Interviewer: The target is DNA sulfur modification protein DndE: MHYSKLKISSEATTRLRMLKQRTGLTPNLLCRIALMMSLEEGPLGNIPLPNEDGSEFNAYTLTGENTDLFFSLLRYVEDNHEEPLENKVLLDRMRGHIHRGVGAMSVRHKSPENLISNI

The starting nanobody, numbered sequentially, is: EVQLVESGGGLVQPGGSLRLSCAASGFTSGILVNGWFRQAPGQEREFVALISVKGGITDYEDSAKGRFTISRDNAKNTVYLQMNSLKPEDTGVYFCAALARRSTDGRPGLYWGQGTQVTVSS

The two are predicted to dock like this:
């Protein structure tokens, strides 16, 4: 699988800025973490593909020599068994998974203790 | 409360092997991702490897791929880094990392161990 660059959504870009501030990790690494977490949640389903109005990442730094691994995982998770997934579709799904994963990482999860004390 | 304790560093000749361990304790909300980072004197801390706790998905920086293997024992809450074919450029302090949700506010936080020295020298 070859690609040169990937643009992510404007929302994911904003959330990545906050995540970098909280963690000190680079946006490239945070995107790979987001991708890993979102792939573990399963296929994207019917959600609309996010925009491409945010940051641009080159393939060398985003996936590097792990490109084939990530696309094998993407293909496995997104396979609908009806038609082969073309490279363009896989790239669109990668953008979607990064978007979903960055969103999931950014959401505040309250403990049961915190929920009880919301009076 | 939360704690990451690395072990297994040392002095080794080029071509040698080391196995690093990192025991995690106190993470009541659970760990999402474990990682290993390294820092040579005068350099920035750089990514080495990641593993997702739930799915076991791994990620490596390019120079580590094929030589290093990250793994996790979920029962012991311990992450490992098997380092083979070590080179002088692998020398540095290796830090265990955990991405987990804070118990206080549920937001993601990055936690670091104290580090363990790895020296590859003839």

Designer: All structures and outcomes come from a prediction model's assessment of the interface, with nothing measured in a lab.

Interviewer: Any binding benefit from isoleucine in place of the binder's Thr104, a CDR3 residue that grazes target Asn114?

Designer: None. It's a predicted liability. The model cannot place this variant reliably, and such a faint contact doesn't explain why.

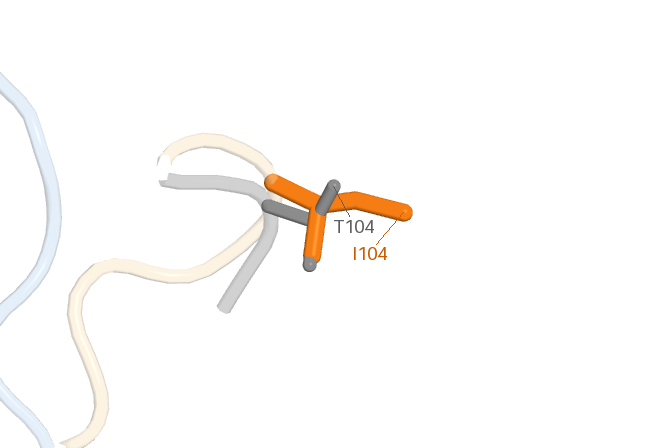
Isoleucine (orange) in place of Thr104 (gray), overlaid on the earlier pose, with no target residue (otherwise blue) near enough to draw. The close-ups each come from a single predicted structure, whose polar contacts are dashed; a bond that most other predictions lack is treated as absent in the text.

Interviewer: Next door, Asp105 hydrogen-bonds through its backbone to target Arg108. Does tyrosine there make a weaker or stronger partner?

Designer: Weaker, the model suggests, with no dependable pose. The bulky ring may be hard to accommodate.

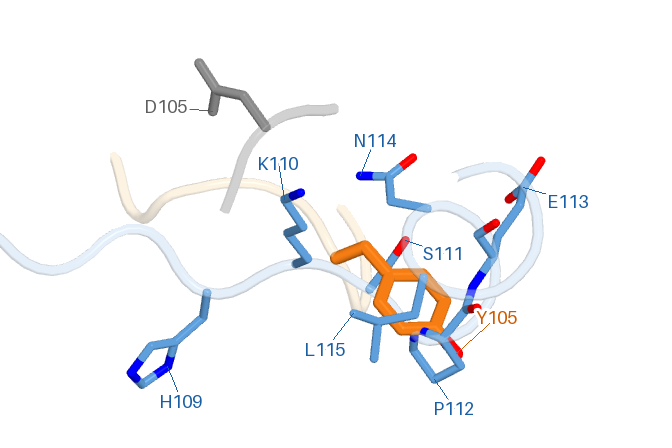
Tyrosine in place of Asp105, overlaid on the earlier pose beside target His109 through Leu115.

Interviewer: In CDR2, Ile51 just brushes target Met36. What's the effect of phenylalanine there?

Designer: Negative, as predicted. Its placement is uncertain, so I can only guess that the ring disturbs the nanobody's own packing.

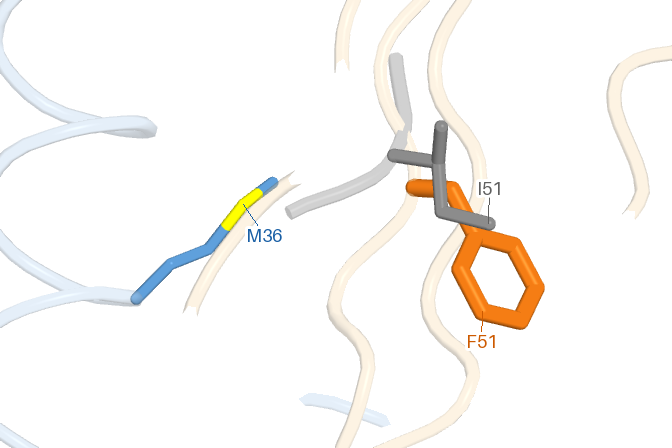
Phenylalanine in place of Ile51, with target Met36.

Interviewer: CDR3's Arg101 hydrogen-bonds to the target backbone at Ala104 and Val107, and both bonds to and rests against target His109. Any benefit from threonine?

Designer: None. It's a large predicted liability, without a convincing pose. Threonine is probably too short to reach those backbone oxygens.

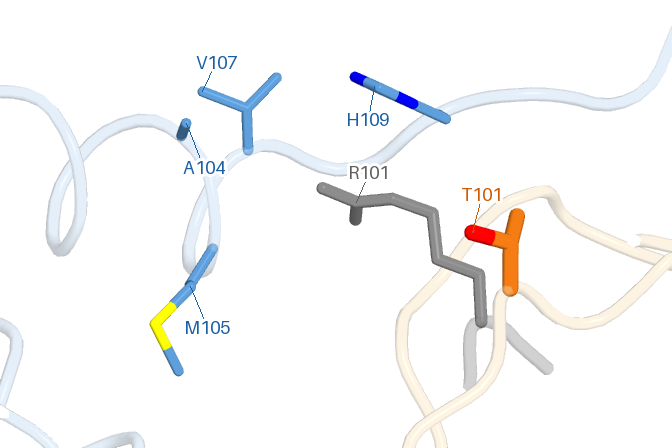
Threonine in place of Arg101, overlaid on the earlier pose near target Ala104, Val107 and His109.

Interviewer: Is the binder weaker or stronger with valine in place of Thr104, which skims target Asn114?

Designer: Predicted weaker, and its pose is unresolved. Both valine and isoleucine remove a hydroxyl, so this spot may prefer a polar residue.

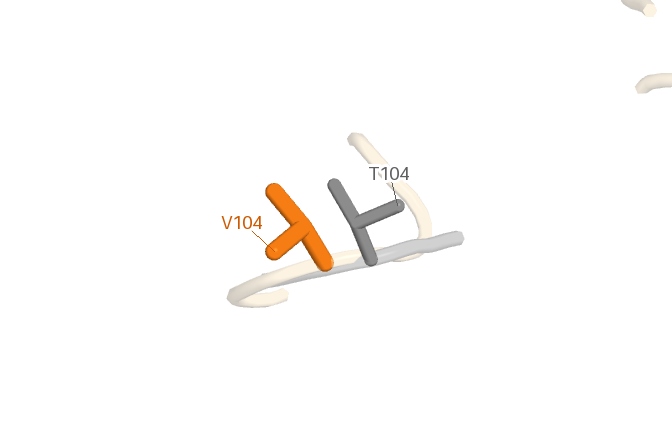
Valine in place of Thr104, with no target residue near enough to draw.

Interviewer: What's the effect of lysine in place of Arg101, with its bonds to target Ala104, Val107 and His109?

Designer: Strongly negative in the model, with no trustworthy pose. Positive charge alone seems insufficient. Arginine's flat guanidinium can donate hydrogen bonds across a span that lysine's single amine cannot cover.

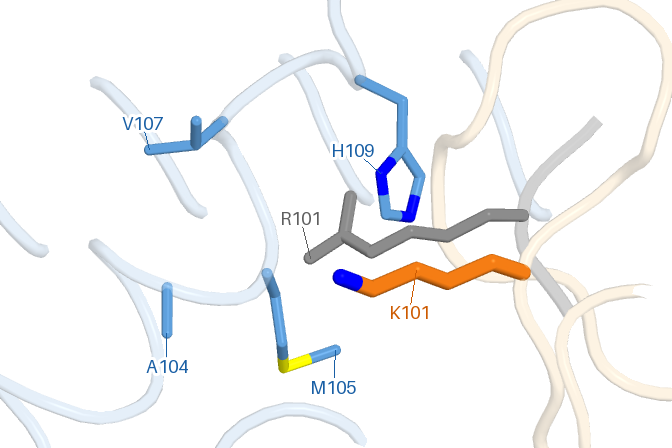
Lysine in place of Arg101, near target Ala104, Val107 and His109.

Interviewer: CDR3's Arg107 lies against target Arg22 and Arg108, close to the former's positive charge. Any benefit from glutamine?

Designer: No predicted benefit, no harm. Glutamine keeps both contacts and hydrogen-bonds to target Ser106's backbone, while binder Asp59 loses touch with target Phe70. These changes may cancel out. The starting design remains the running best.

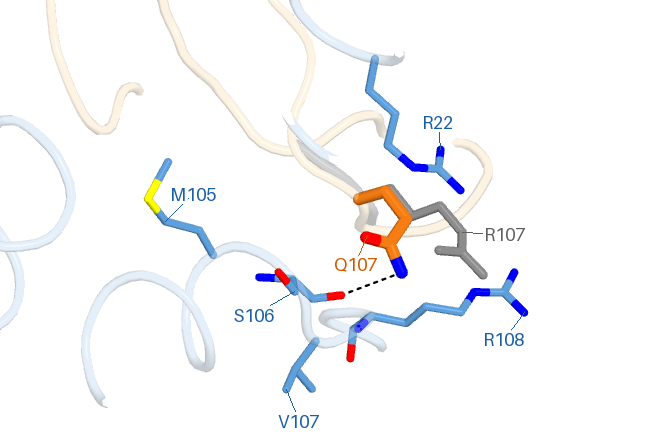
Glutamine in place of Arg107, near target Arg22, Ser106 and Arg108.

Interviewer: CDR3's Gly109 has no consistent target contact. Weaker or stronger with tyrosine?

Designer: Much stronger, by prediction, and this becomes the running best. Tyrosine settles against target Arg22. Elsewhere, binder Leu32 meets target Met37, and binder Arg102 no longer sits near Arg22's like charge. Aromatic rings pair well with arginine, which may explain the gain, alongside those wider shifts.

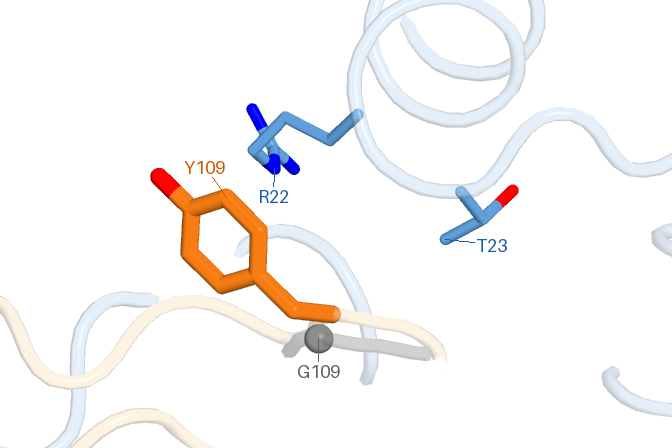
Tyrosine in place of Gly109, near target Arg22 and Thr23.

Interviewer: With Tyr109 carried forward, what's the effect of valine in place of CDR2's Ile57, which touches target Met36, Glu40 and Leu73?

Designer: Strongly negative, as modelled. Valine retains only Met36. Binder Leu32 and Asp59 also lose their packing against target Met37 and Arg32, respectively. The shorter side chain probably underfills this patch.

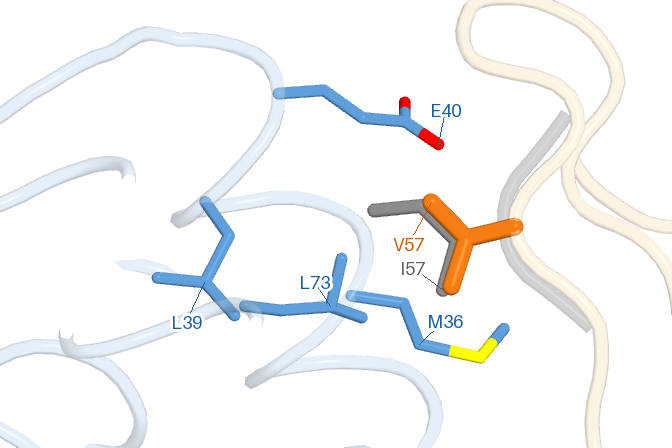
Valine in place of Ile57, near target Met36, Glu40 and Leu73.

Interviewer: Any benefit from serine in place of Asp105, whose backbone bonds to target Arg108?

Designer: None. It's a large predicted liability. The bond survives, so the contacts don't explain it. Since tyrosine also fares poorly, aspartate's charge or influence on loop shape may matter.

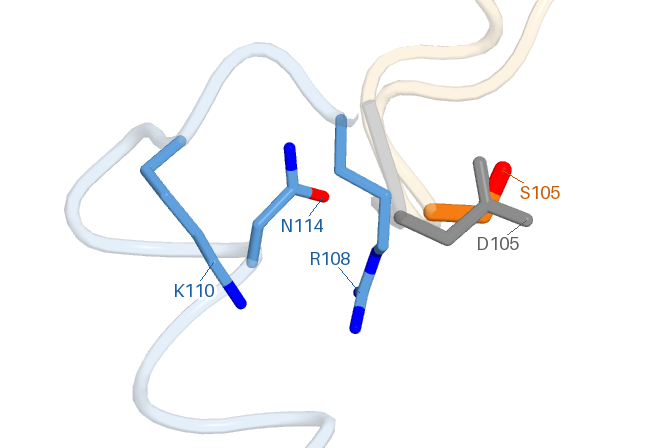
Serine in place of Asp105, near target Arg108, Lys110 and Asn114.

Interviewer: Binder Arg107 now touches target Arg22 and Arg108 with its charge close to both. Weaker or stronger with tryptophan?

Designer: Weaker, the prediction says. Tryptophan keeps those neighbors and adds target Ser106 and Val107. More contact needn't mean a better fit, and the ring may be too bulky.

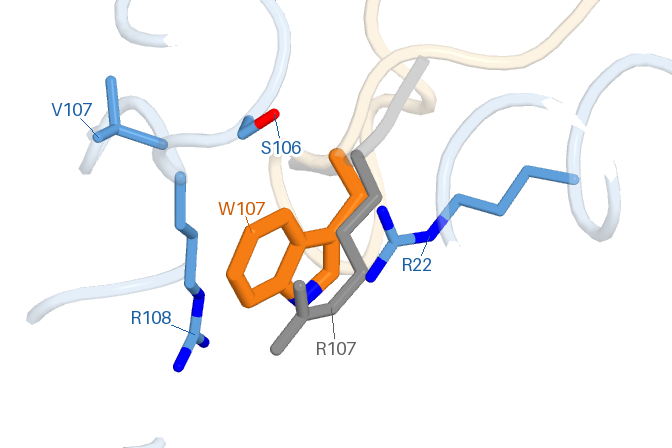
Tryptophan in place of Arg107, near target Arg22, Ser106, Val107 and Arg108.

Interviewer: What's the effect of leucine in place of Arg107, against those same two target arginines?

Designer: Positive in the model, so Leu107 joins Tyr109 in the running best. Leucine touches both arginines without repelling them. Glutamine and tryptophan also remove the charge without helping, so a moderate, nonpolar shape probably counts too, although the glutamine variant lacks Tyr109.

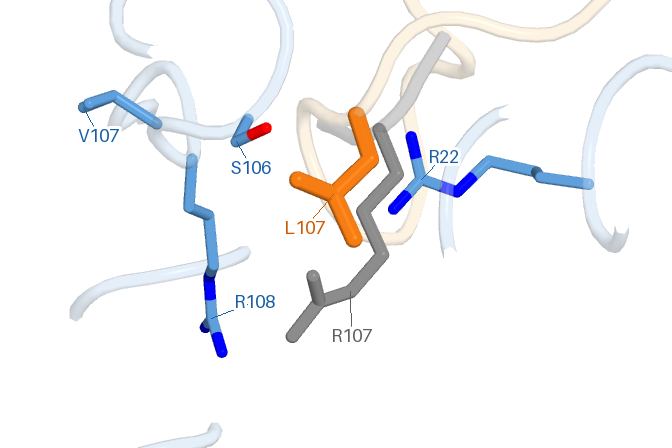
Leucine in place of Arg107, near target Arg22 and Arg108.

Interviewer: On this running best, Ile57 contacts target Met36 and Leu73. Any benefit from valine at this step?

Designer: None. It's again a predicted liability. Both contacts persist this time, leaving the loss unexplained, though valine may fit less snugly.

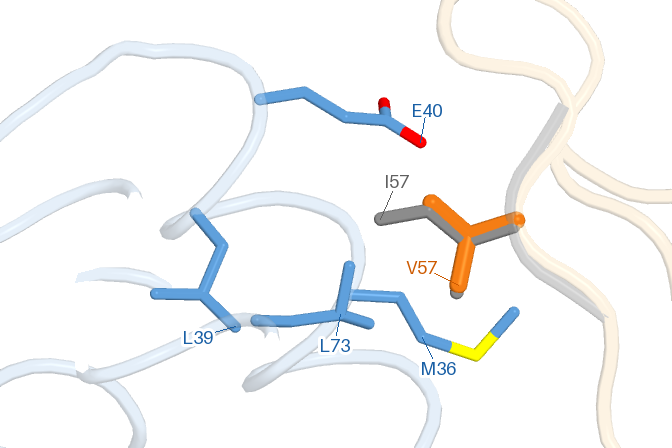
Valine in place of Ile57, near target Met36, Leu39 and Leu73.

Interviewer: CDR3's Gly106 shares a backbone-to-backbone hydrogen bond with target His109. Weaker or stronger with alanine?

Designer: Much weaker, as computed. Alanine holds no lasting contact with the target. Glycine can adopt backbone angles that other residues resist, and the bond may depend on that.

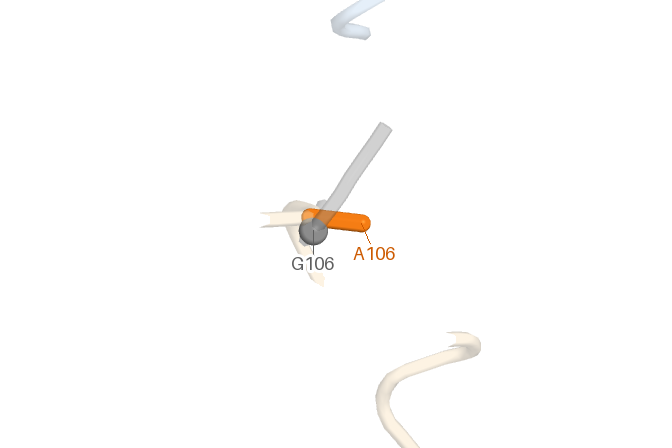
Alanine in place of Gly106, with the earlier binder overlaid on the new pose and no target residue near enough to draw.

Interviewer: What's the effect of threonine in place of Ile57, against target Met36 and Leu73?

Designer: Neutral, by prediction, so the running best keeps isoleucine. Threonine retains Met36 and loses Leu73, but hydrogen-bonds to target Glu40. That bond, unavailable to valine's side chain, may compensate for the smaller size.

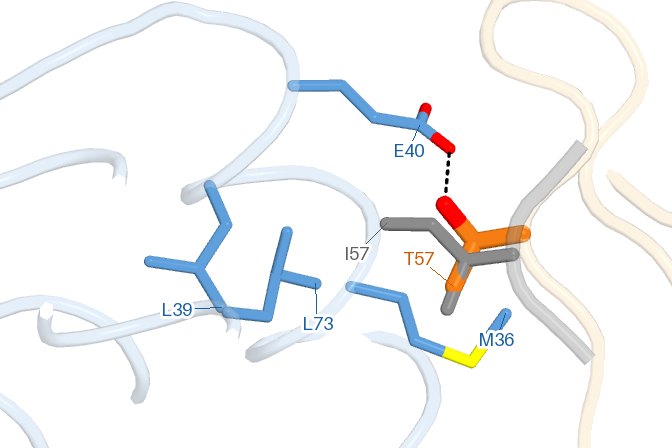
Threonine in place of Ile57, near target Met36, Glu40 and Leu73.

Interviewer: Any benefit from glutamate in place of Gly106, the backbone partner of target His109?

Designer: None. It's a predicted liability. The bond disappears, and glutamate only grazes target Arg108 and His109. Binder Lys54 gains contact with target Glu41, while binder Ile57 loses target Leu73. As with alanine, a side chain probably distorts the loop.

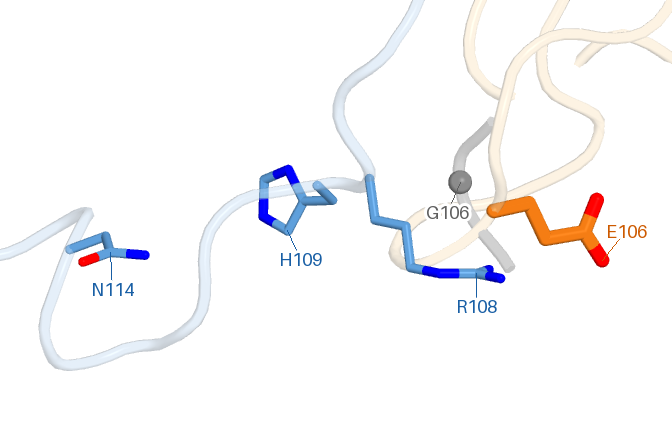
Glutamate in place of Gly106, near target Arg108, His109 and Asn114.

Interviewer: Which design is best overall?

Designer: The one with two mutations, tyrosine in place of Gly109 and leucine in place of Arg107. It is predicted to be far better than the start, with a confidently modelled interface: EVQLVESGGGLVQPGGSLRLSCAASGFTSGILVNGWFRQAPGQEREFVALISVKGGITDYEDSAKGRFTISRDNAKNTVYLQMNSLKPEDTGVYFCAALARRSTDGLPYLYWGQGTQVTVSS

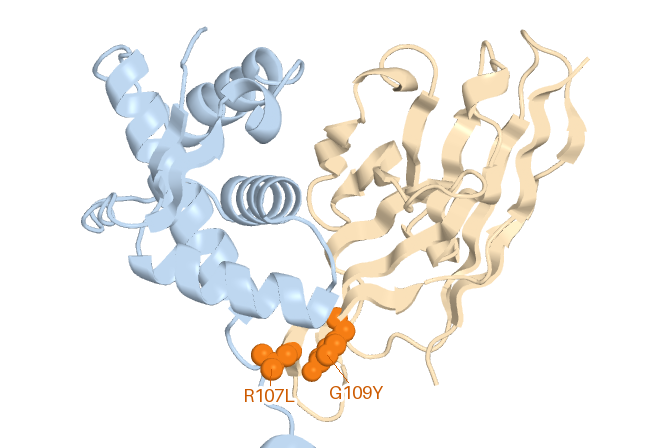
The final complex, with the target pale blue, the binder pale orange, and binder Leu107 and Tyr109 as orange spheres.

Interviewer: What does this target want from a binder?

Designer: The predictions favor uncharged packing around target Arg22, with an aromatic ring at binder position 109 and a medium-sized aliphatic side chain at 107. They also favor keeping binder Arg101, Asp105 and Gly106, which hydrogen-bond along the target stretch from Ala104 to His109. Binder position 57 suits isoleucine against target Met36 and Leu73, or threonine bonding to target Glu40.

Other modelled contacts go untested by mutation. Binder Phe37, Phe47, Leu50 and Leu110 cover a hydrophobic patch formed by target Leu25, Leu29 and Ile33. Binder Ser52 hydrogen-bonds to target Glu40, while binder Asp59 and Lys54 form salt bridges with target Arg32 and Glu41, respectively.

In the binder, the predictions argue against lysine or threonine at 101, serine or tyrosine at 105, adding a side chain at 106, valine at 57, hydrophobic replacements at 104, and large rings at 51 or 107.